# Nanobody mutants against an ECF sigma-70 factor

Target, an ECF-subfamily RNA polymerase sigma-70 factor from Streptomycetaceae, possibly a single domain: MAASAPPRWDRKMQQRLARGEEAALGELYDRYASLVHSLAHRVMDDEEAAAQITREVFGYIWENPDAYDPKQGSLRSWIAGLTQRQSVHRLRQSENRGAGSPEQVEDRVREASTAARADYIVTSMPEPLRQALDLAYRRRMDYREAAADLGVTEDEARRRLRLGLQLLSTAVQDSSPQGRSL

Starting nanobody, numbered sequentially along the chain: DVQLVESGGGLVNPGGSLRLSCAASGRTSSTAPMGWFRQAPGKEREFVVAISGRGRTKDAVSLEGRFTISRDNAKNTVYLQINSLRPEDTAVYYCASGLHFPYGGPIRVEDADYWGQGTLVTVSS

Structure prediction before any mutation:
């Protein structure tokens, strides 16, 4: 799967932000604040912390629109990476104030990071794949039931589940103990 | 794909001033977030000062404002002005780019993507 050029909207948004257009930030917030808040909450499990991280992510984007490199991926993926980085930072600060060992802190961070990355992958995948995963794993449908609900063949339902699971496996591979992630 | 070249280091007297330069080239933006770190003999590399794409600056609290960063976007260059130099400021100073720094916390070495080779500043004792 070759990397595609970023959407025209992503490039235009970066340019608008770079020239100081405040309305661009509002549009970006409207489009991505839910994603950012959900990812932050998945890491922190704390509504106030998630809200604070959300403000910090959009503050960073406002100050640094040229930190985004369109050749490395979409604006959405970059924003998710910023969110994970800021969330991990705050989780470490919170855990370091506790009595846990450095190893316990890193285990907690790894677990939370993997969960958040998995949520990001699920929300980012094509809807047919996400729907198939939901039916199979959240609704506990077998292939026949899922195919009927989706209006597709059993072979197609199986294909969608396989592809969805392949995408999800990258969340585990990307949760390195080094702590750097996108 | 990003190259950072520091210059301006040297020997200075206590109480003096020095200006370091960092020219960036390659696949980078003239407004990418950049900053300076330093490493004194026998110590870990530590954050000194950073500048955001919009020019907001952040410095290490322990340095009490003696270190000022500025940027010339036309030349793709950032500068570090060091005033009231003390012997404990003796260190190799590193330019960094691609800073992905957290708000509300210290900027760490792992928050930078690209590094220069460093320039030595020696303050005579």
């Amino acid at each position: 799967m070759a990397a595609s050029a970023p959407p025209r909207w992503d490039r235009k948004m970066q340019q608008r932000l770079a020239r100081g257009e405040e309305a661009a930030l509002g549009e970006l917030y409207d489009r991505y604040a839910s994603l950012v808040h959900s990812l932050a909450h998945r890491v922190m499990d704390d509504e106030e912390a998630a809200a604070q991280i959300t403000r910090e992510v959009f503050g960073y984007i406002w100050e640094n629109p040229d930190a985004y490199d369109p050749k490395q991926g979409s604006l959405r993926s970059w924003i998710a990476g910023l969110t994970q980085r800021q969330s991990v930072h705050r989780l470490r600060q919170s855990e370091n104030r506790g009595a846990g060992s450095p190893e316990q802190v890193e285990d907690r961070v790894r677990e939370a990071s993997t969960a958040a990355r998995a949520d990001y992958i699920v929300t980012s995948m094509p809807e047919p794949l996400r729907q198939a995963l939901d039916l199979a794993y959240r609704r506990r449908m077998d292939y026949r039931e899922a195919a009927a609900d989706l209006g597709v063949t059993e072979d197609e339902a199986r294909r969608r589940l396989r592809l969805g699971l392949q995408l999800l496996s990258t969340a585990v591979q990307d949760s390195s103990p080094q702590g750097r992630s996108l | 794909d990003v190259q950072l070249v520091e210059s301006g280091g040297g020997l200075v007297n206590p109480g003096g001033s020095l200006r370091l330069s960092c020219a960036a080239s390659g696949r980078t933006s003239s407004t990418a977030p950049m900053g300076w770190f330093r490493q004194a003999p026998g110590k870990e590399r530590e954050f000194v000062v950073a500048i955001s794409g919009r020019g907001r600056t952040k410095d290490a609290v322990s340095l009490e404002g003696r270190f000022t960063i500025s940027r010339d976007n036309a030349k793709n260059t950032v500068y570090l002005q060091i005033n009231s130099l003390r012997p404990e400021d003796t260190a190799v100073y590193y330019c960094a780019s691609g800073l992905h720094f957290p708000y509300g916390g210290p900027i760490r070495v792992e928050d930078a993507d690209y590094w220069g080779q460093g320039t030595l500043v020696t303050v005579s004792s």

All structures and binding outcomes here were predicted, and none was measured.

## Histidine in place of Tyr103

Predicted binding was weaker than for the starting nanobody, which served as the template. In the binder's CDR3, Tyr103 had rested against target Glu56 and Gly59, hydrogen bonding to the Gly59 backbone and, through its own backbone, to Gln86. The mutant could not be placed reliably, perhaps because the smaller ring filled this site poorly.

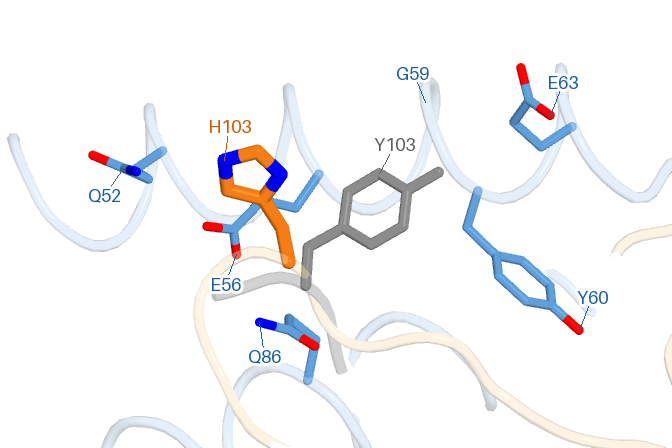
Histidine in place of Tyr103 near Glu56, Gly59 and Gln86, with the old side chain gray, the new one orange and target residues blue. In every panel, a dashed line is a polar contact in that particular model; the text counts only contacts that most of the models share.

## Serine in place of Pro33

Predicted affinity was much lower. The CDR1 proline had lain against target Asn64 and Ala67, and with serine no dependable binding mode emerged. The ring probably supplied both a nonpolar surface and a restraint on the loop.

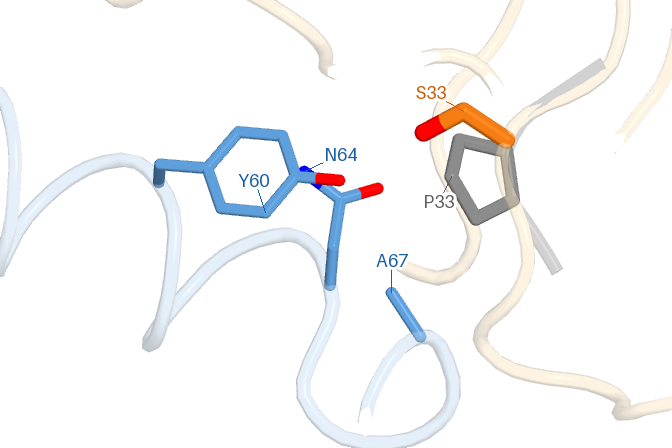
Serine in place of Pro33, overlaid on the template's pose near target Asn64 and Ala67.

## Aspartate in place of Pro33, tyrosine in place of Arg54, asparagine in place of Asp113

This mutant had far weaker predicted binding and an uncertain orientation. Besides losing Pro33, it gave up CDR2's Arg54, which had hydrogen bonded to the backbones of target Leu17, Trp62 and Glu63 and leaned on the latter two residues. Binder Asp113 had made no consistent contact. The three effects could not be separated.

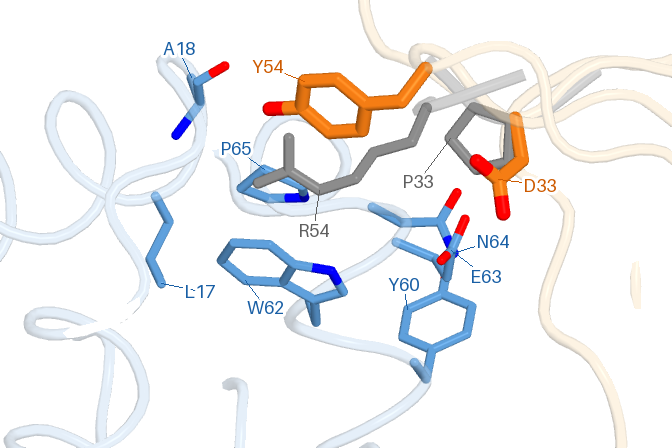
Aspartate in place of Pro33 and tyrosine in place of Arg54, overlaid near target Leu17, Trp62, Glu63 and Asn64.

## Arginine in place of Gly53

Predicted affinity came out much lower. The backbone of this CDR2 glycine had hydrogen bonded to the target's Glu63 backbone and to Asn64. Such a close approach may leave little room for a side chain, and the mutant had no trustworthy placement.

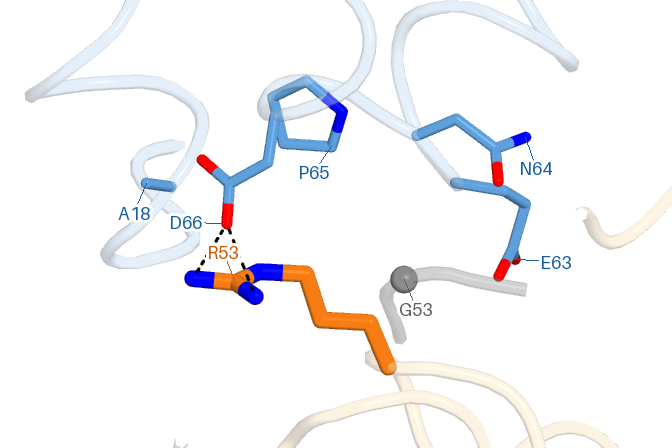
Arginine in place of Gly53 beside target Glu63 and Asn64.

## Asparagine in place of Gly98

Predicted binding was stronger, and this mutant became the template. Gly98 in CDR3 had made no lasting contact, whereas asparagine just reached target Asp66 and Ala67. Such light contact explained little, though replacing a flexible glycine might have steadied the loop.

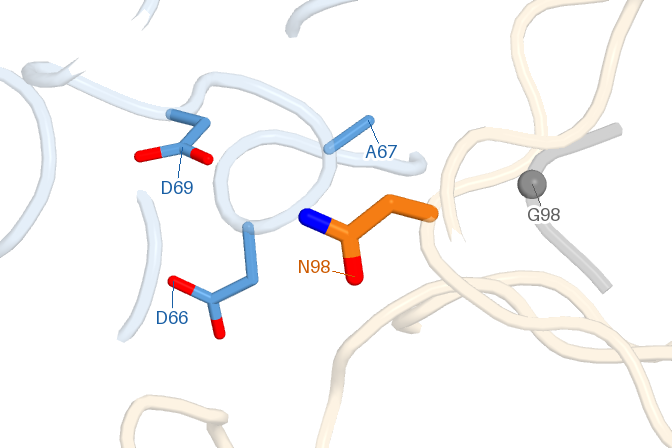
Asparagine in place of Gly98 near target Asp66 and Ala67.

## Leucine in place of Tyr103

The replacement lowered predicted affinity. In the new template, Tyr103 lay against target Glu56 and made a backbone hydrogen bond to Gln86, but leucine held no consistent contact. The binder shifted, and its Pro102 left target His89. A branched aliphatic group seemed a poor substitute for the phenol ring.

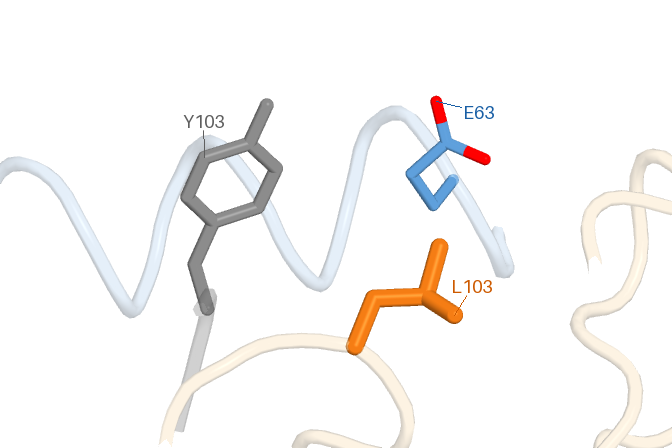
Leucine in place of Tyr103 near target Glu63, with the old binder overlaid on the new pose.

## Serine in place of Arg54

Predicted binding weakened. Serine hydrogen bonded to target Glu63 but lacked arginine's reach to the Leu17 and Trp62 backbones. Binder Ser52 and Gly53 also lost their hydrogen bonds to Glu63, suggesting that the long side chain had anchored the surrounding turn.

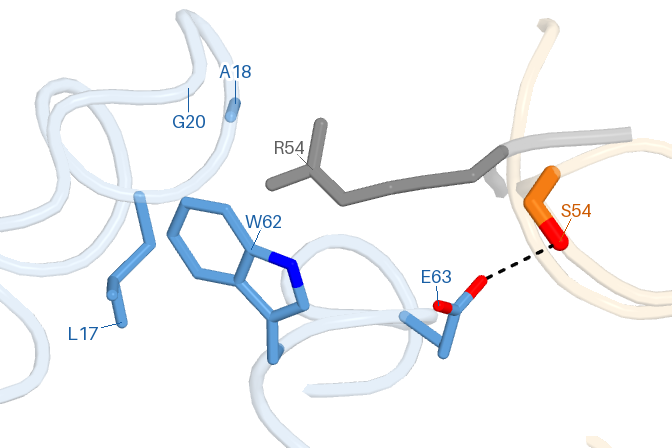
Serine in place of Arg54 near target Leu17, Trp62 and Glu63.

## Threonine in place of Ser52

Predicted affinity was essentially unchanged, and the template stayed. Both hydroxyl-bearing residues hydrogen bonded from CDR2 to target Glu63, so the extra methyl group apparently added little.

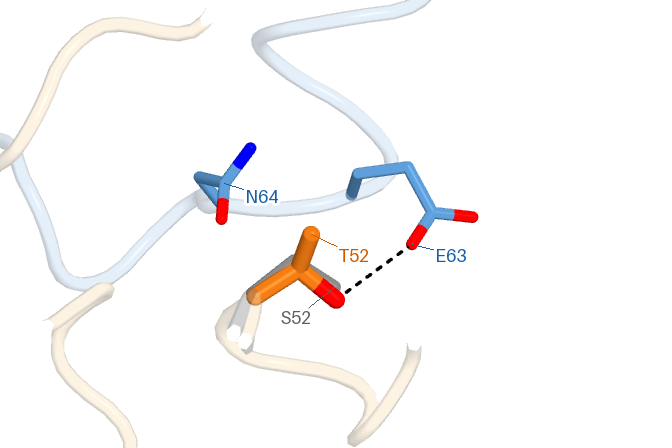
Threonine in place of Ser52 beside target Glu63 and Asn64.

## Asparagine in place of Ser29, histidine in place of Pro106, isoleucine in place of Asp113

Together these made predicted binding much weaker, leaving the complex ill defined. Ser29 in CDR1 had contacted and hydrogen bonded to target Asp66. In CDR3, Pro106 had only grazed target His89, as Asp113 had Gln72 and Arg180. No single replacement could be blamed.

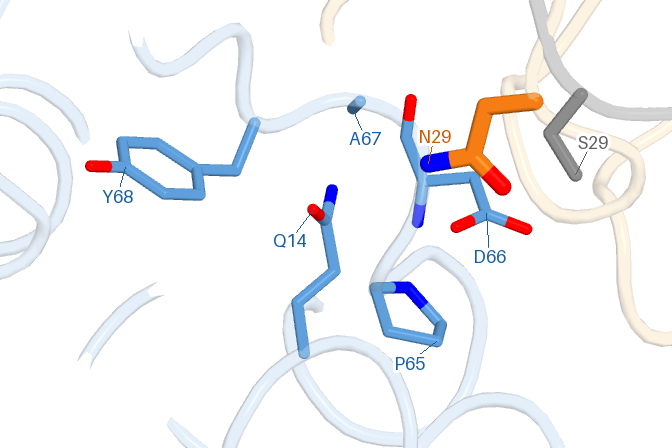
Asparagine in place of Ser29, overlaid near target Pro65, Asp66 and Ala67.

## Phenylalanine in place of Arg108

Predicted affinity was lower. Arg108 in CDR3 had sat near the similarly charged target Arg92, whereas phenylalanine settled against His89 and Gln93. However, the binder moved: its His100 met target Tyr60, and Tyr103 lost its backbone bond to Gln86. That rearrangement may have outweighed any relief of repulsion.

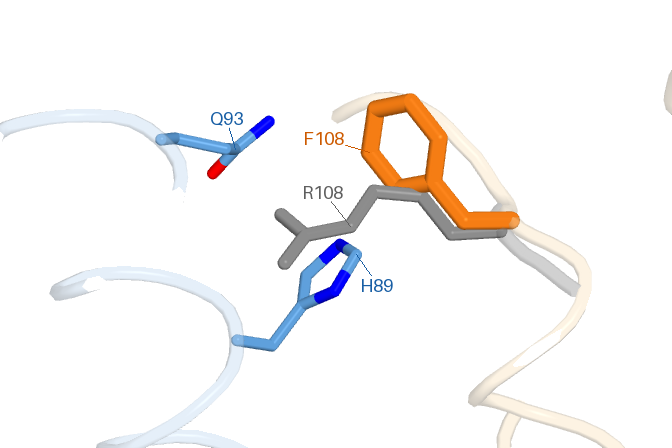
Phenylalanine in place of Arg108 near target His89 and Gln93, with the old binder overlaid on the new pose.

## Arginine in place of Tyr103

Weaker binding was predicted, although arginine preserved the contact with target Glu56 and the backbone bond to Gln86. Binder His100 gained contacts with Tyr60 and Gln86, while Phe101 came away from Tyr60. As with histidine and leucine, tyrosine's shape seemed hard to replace, even by a charge complementary to Glu56.

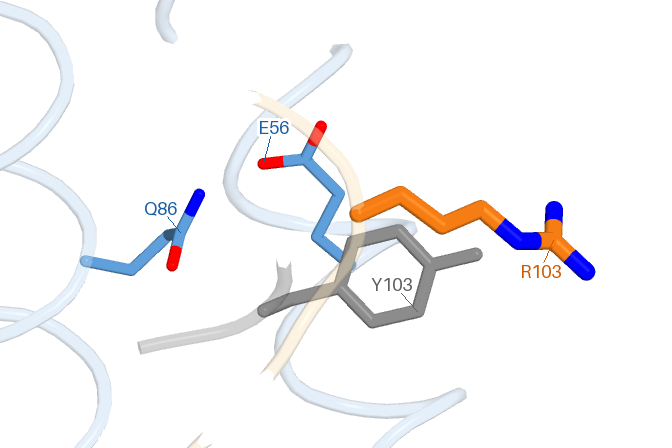
Arginine in place of Tyr103 near target Glu56 and Gln86.

## Arginine in place of Gly53, tyrosine in place of Phe101, histidine in place of Tyr103

Predicted affinity was far lower, with no convincing arrangement of the complex. The replacements at binder positions 53 and 103 had each been unfavorable alone. The effect of adding a hydroxyl to Phe101, the CDR3 ring against target Tyr60, therefore remained unknown.

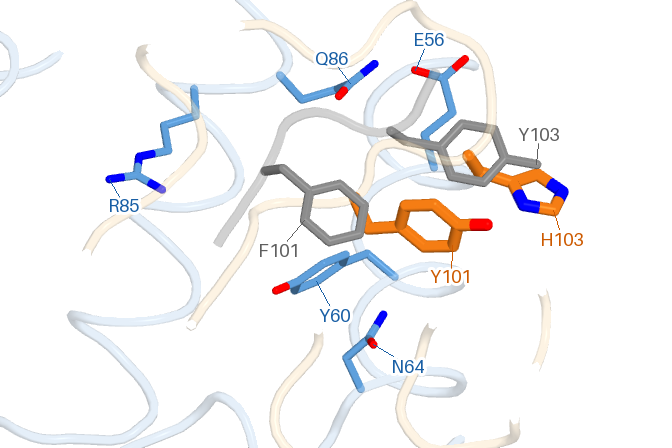
Tyrosine in place of Phe101 and histidine in place of Tyr103 near target Glu56, Tyr60 and Gln86.

## Asparagine in place of Gly53, lysine in place of Arg54, threonine in place of Pro106

The combination greatly weakened predicted binding and could not be positioned with confidence. Lysine retained Arg54's charge but not its branched array of hydrogen bond donors, and asparagine added bulk beside target Glu63. Either might have mattered, as might losing the peripheral Pro106.

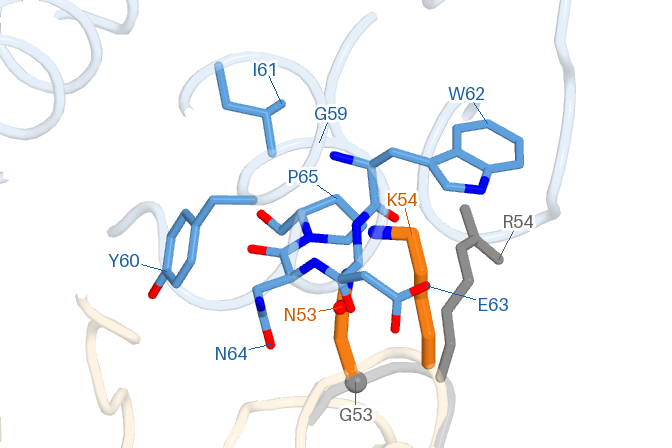
Asparagine in place of Gly53 and lysine in place of Arg54, overlaid near target Trp62, Glu63 and Asn64.

## Arginine in place of Ser29, serine in place of Gly104, glutamate in place of Asp113

Predicted affinity fell steeply, and the binder's placement became unreliable. Ser29 had bonded to target Asp66, while CDR3's Gly104 had only brushed His89, and Asp113 was similarly peripheral. Altered loop shape was one possible cause, but the contacts did not settle it.

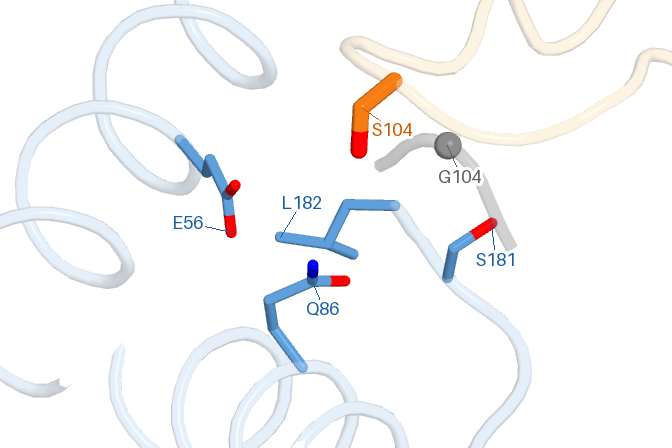
Serine in place of Gly104 near target Glu56 and Gln86.

## Histidine in place of Gly53, asparagine in place of Gly104, alanine in place of Arg108

Much weaker binding was predicted, without a credible complex. Alanine removed the positive charge near target Arg92, while both binder glycines acquired side chains. Crowding at position 53, beside target Glu63 and Asn64, would fit the other mutants there, but was not tested separately.

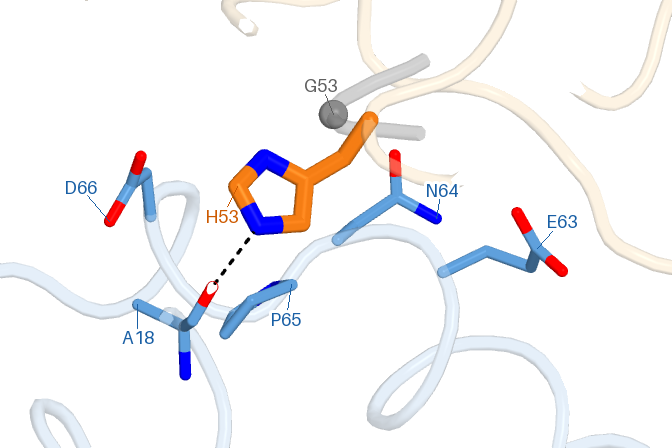
Histidine in place of Gly53 beside target Glu63 and Asn64.

## Glutamate in place of Ser52

Predicted affinity was higher, and glutamate joined Asn98 in the template. Serine's bond to target Glu63 gave way to contact and a hydrogen bond with Asn64, despite the nearby negative charge of Glu63. In CDR3, Pro102 met target Gln86, and the Gly104 and Gly105 backbones bonded to His89. Reaching Asn64, which threonine had not done, may have seated the binder better.

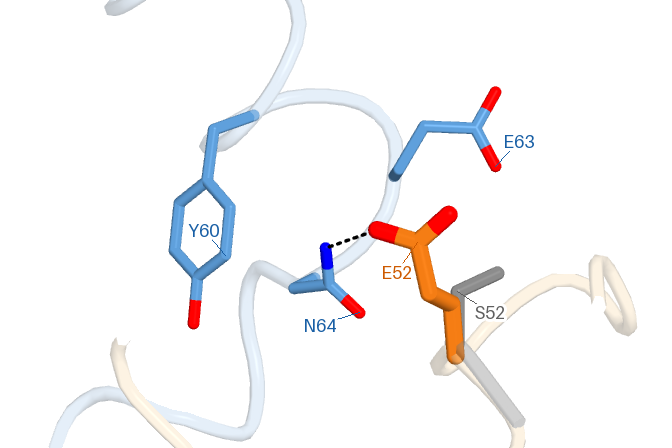
Glutamate in place of Ser52 near target Tyr60, Glu63 and Asn64.

## Phenylalanine in place of Ser29, arginine in place of Ala32, valine in place of Leu99

Predicted binding strengthened, and all three were carried forward. In CDR1, Phe29 and Arg32 only skimmed target Asp66, which their predecessors had contacted more closely. Instead, binder Ser30 and the Thr31 backbone gained hydrogen bonds to Asp66, and Thr31 met Pro65. Val99 in CDR3 kept the backbone bond to target Tyr60.

Binder Arg27 left the similarly charged target Lys71, and His100 lost a bond to the Ala67 backbone. The gain may have come from resettling CDR1, but no replacement could be credited individually.

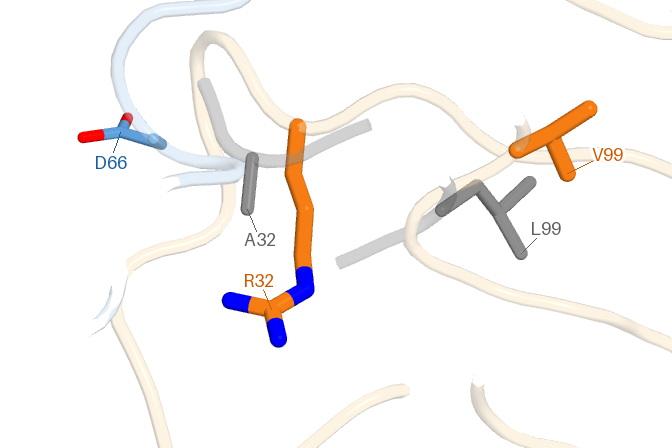
Arginine in place of Ala32 and valine in place of Leu99, with target Asp66.

## Valine in place of Arg54, serine in place of Phe101, asparagine in place of Asp111

Predicted affinity was much lower, and no reliable complex formed. Valine lacked Arg54's reach toward target Leu17 and Trp62, serine removed the ring against Tyr60, and asparagine neutralized a CDR3 residue that had bonded to His89. Their separate costs were unresolved.

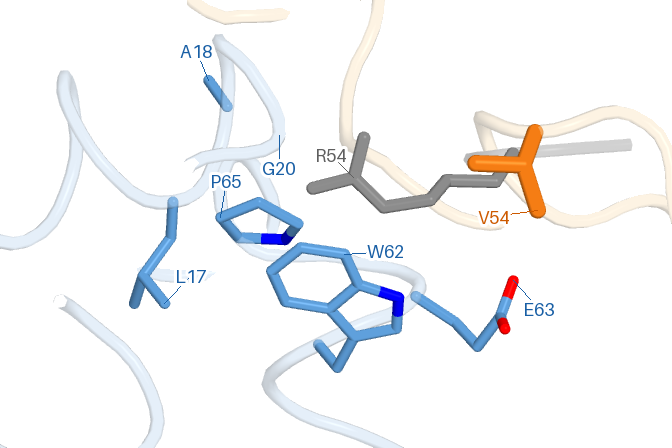
Valine in place of Arg54, overlaid near target Leu17, Trp62 and Glu63.

## The resulting design

The best design carried Phe29, Arg32, Glu52, Asn98 and Val99. Its predicted binding was far stronger than the starting nanobody's, and its interface was modelled with confidence.

Final sequence: DVQLVESGGGLVNPGGSLRLSCAASGRTFSTRPMGWFRQAPGKEREFVVAIEGRGRTKDAVSLEGRFTISRDNAKNTVYLQINSLRPEDTAVYYCASNVHFPYGGPIRVEDADYWGQGTLVTVSS

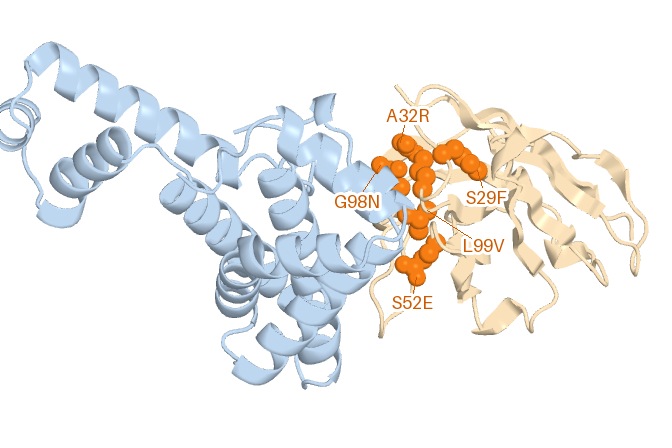
The final complex, with the target pale blue, the binder pale orange and side chains that differ from the start as orange spheres.

## What the target wanted from a binder

Along the target stretch from Trp62 to Asp69, the predictions favored close hydrogen bonding. Binder Gly53 allowed a tight backbone approach, Arg54 reached the Leu17 and Trp62 backbones, and Glu52 bonded to Asn64. Arg56 and Arg27 formed salt bridges with target Glu63 and Asp69. The binder's hydroxyl-bearing Ser30 and Thr31 held Asp66, while Pro33 and Asn98 met Ala67.

On the target's helices, the models favored aromatic side chains, with binder Phe101 against Tyr60 and Tyr103 against Glu56 and Tyr60. Binder His100 bonded to Gln86, and the acidic Asp111 and Asp113 engaged His89 and Arg85, respectively.

The predictions argued against bulk at binder position 53, shortening Arg54, and replacing Pro33 or Tyr103. They also cautioned against judging by charge alone: Glu52 was favored beside target Glu63, whereas exchanging Arg108 for phenylalanine near target Arg92 weakened predicted binding.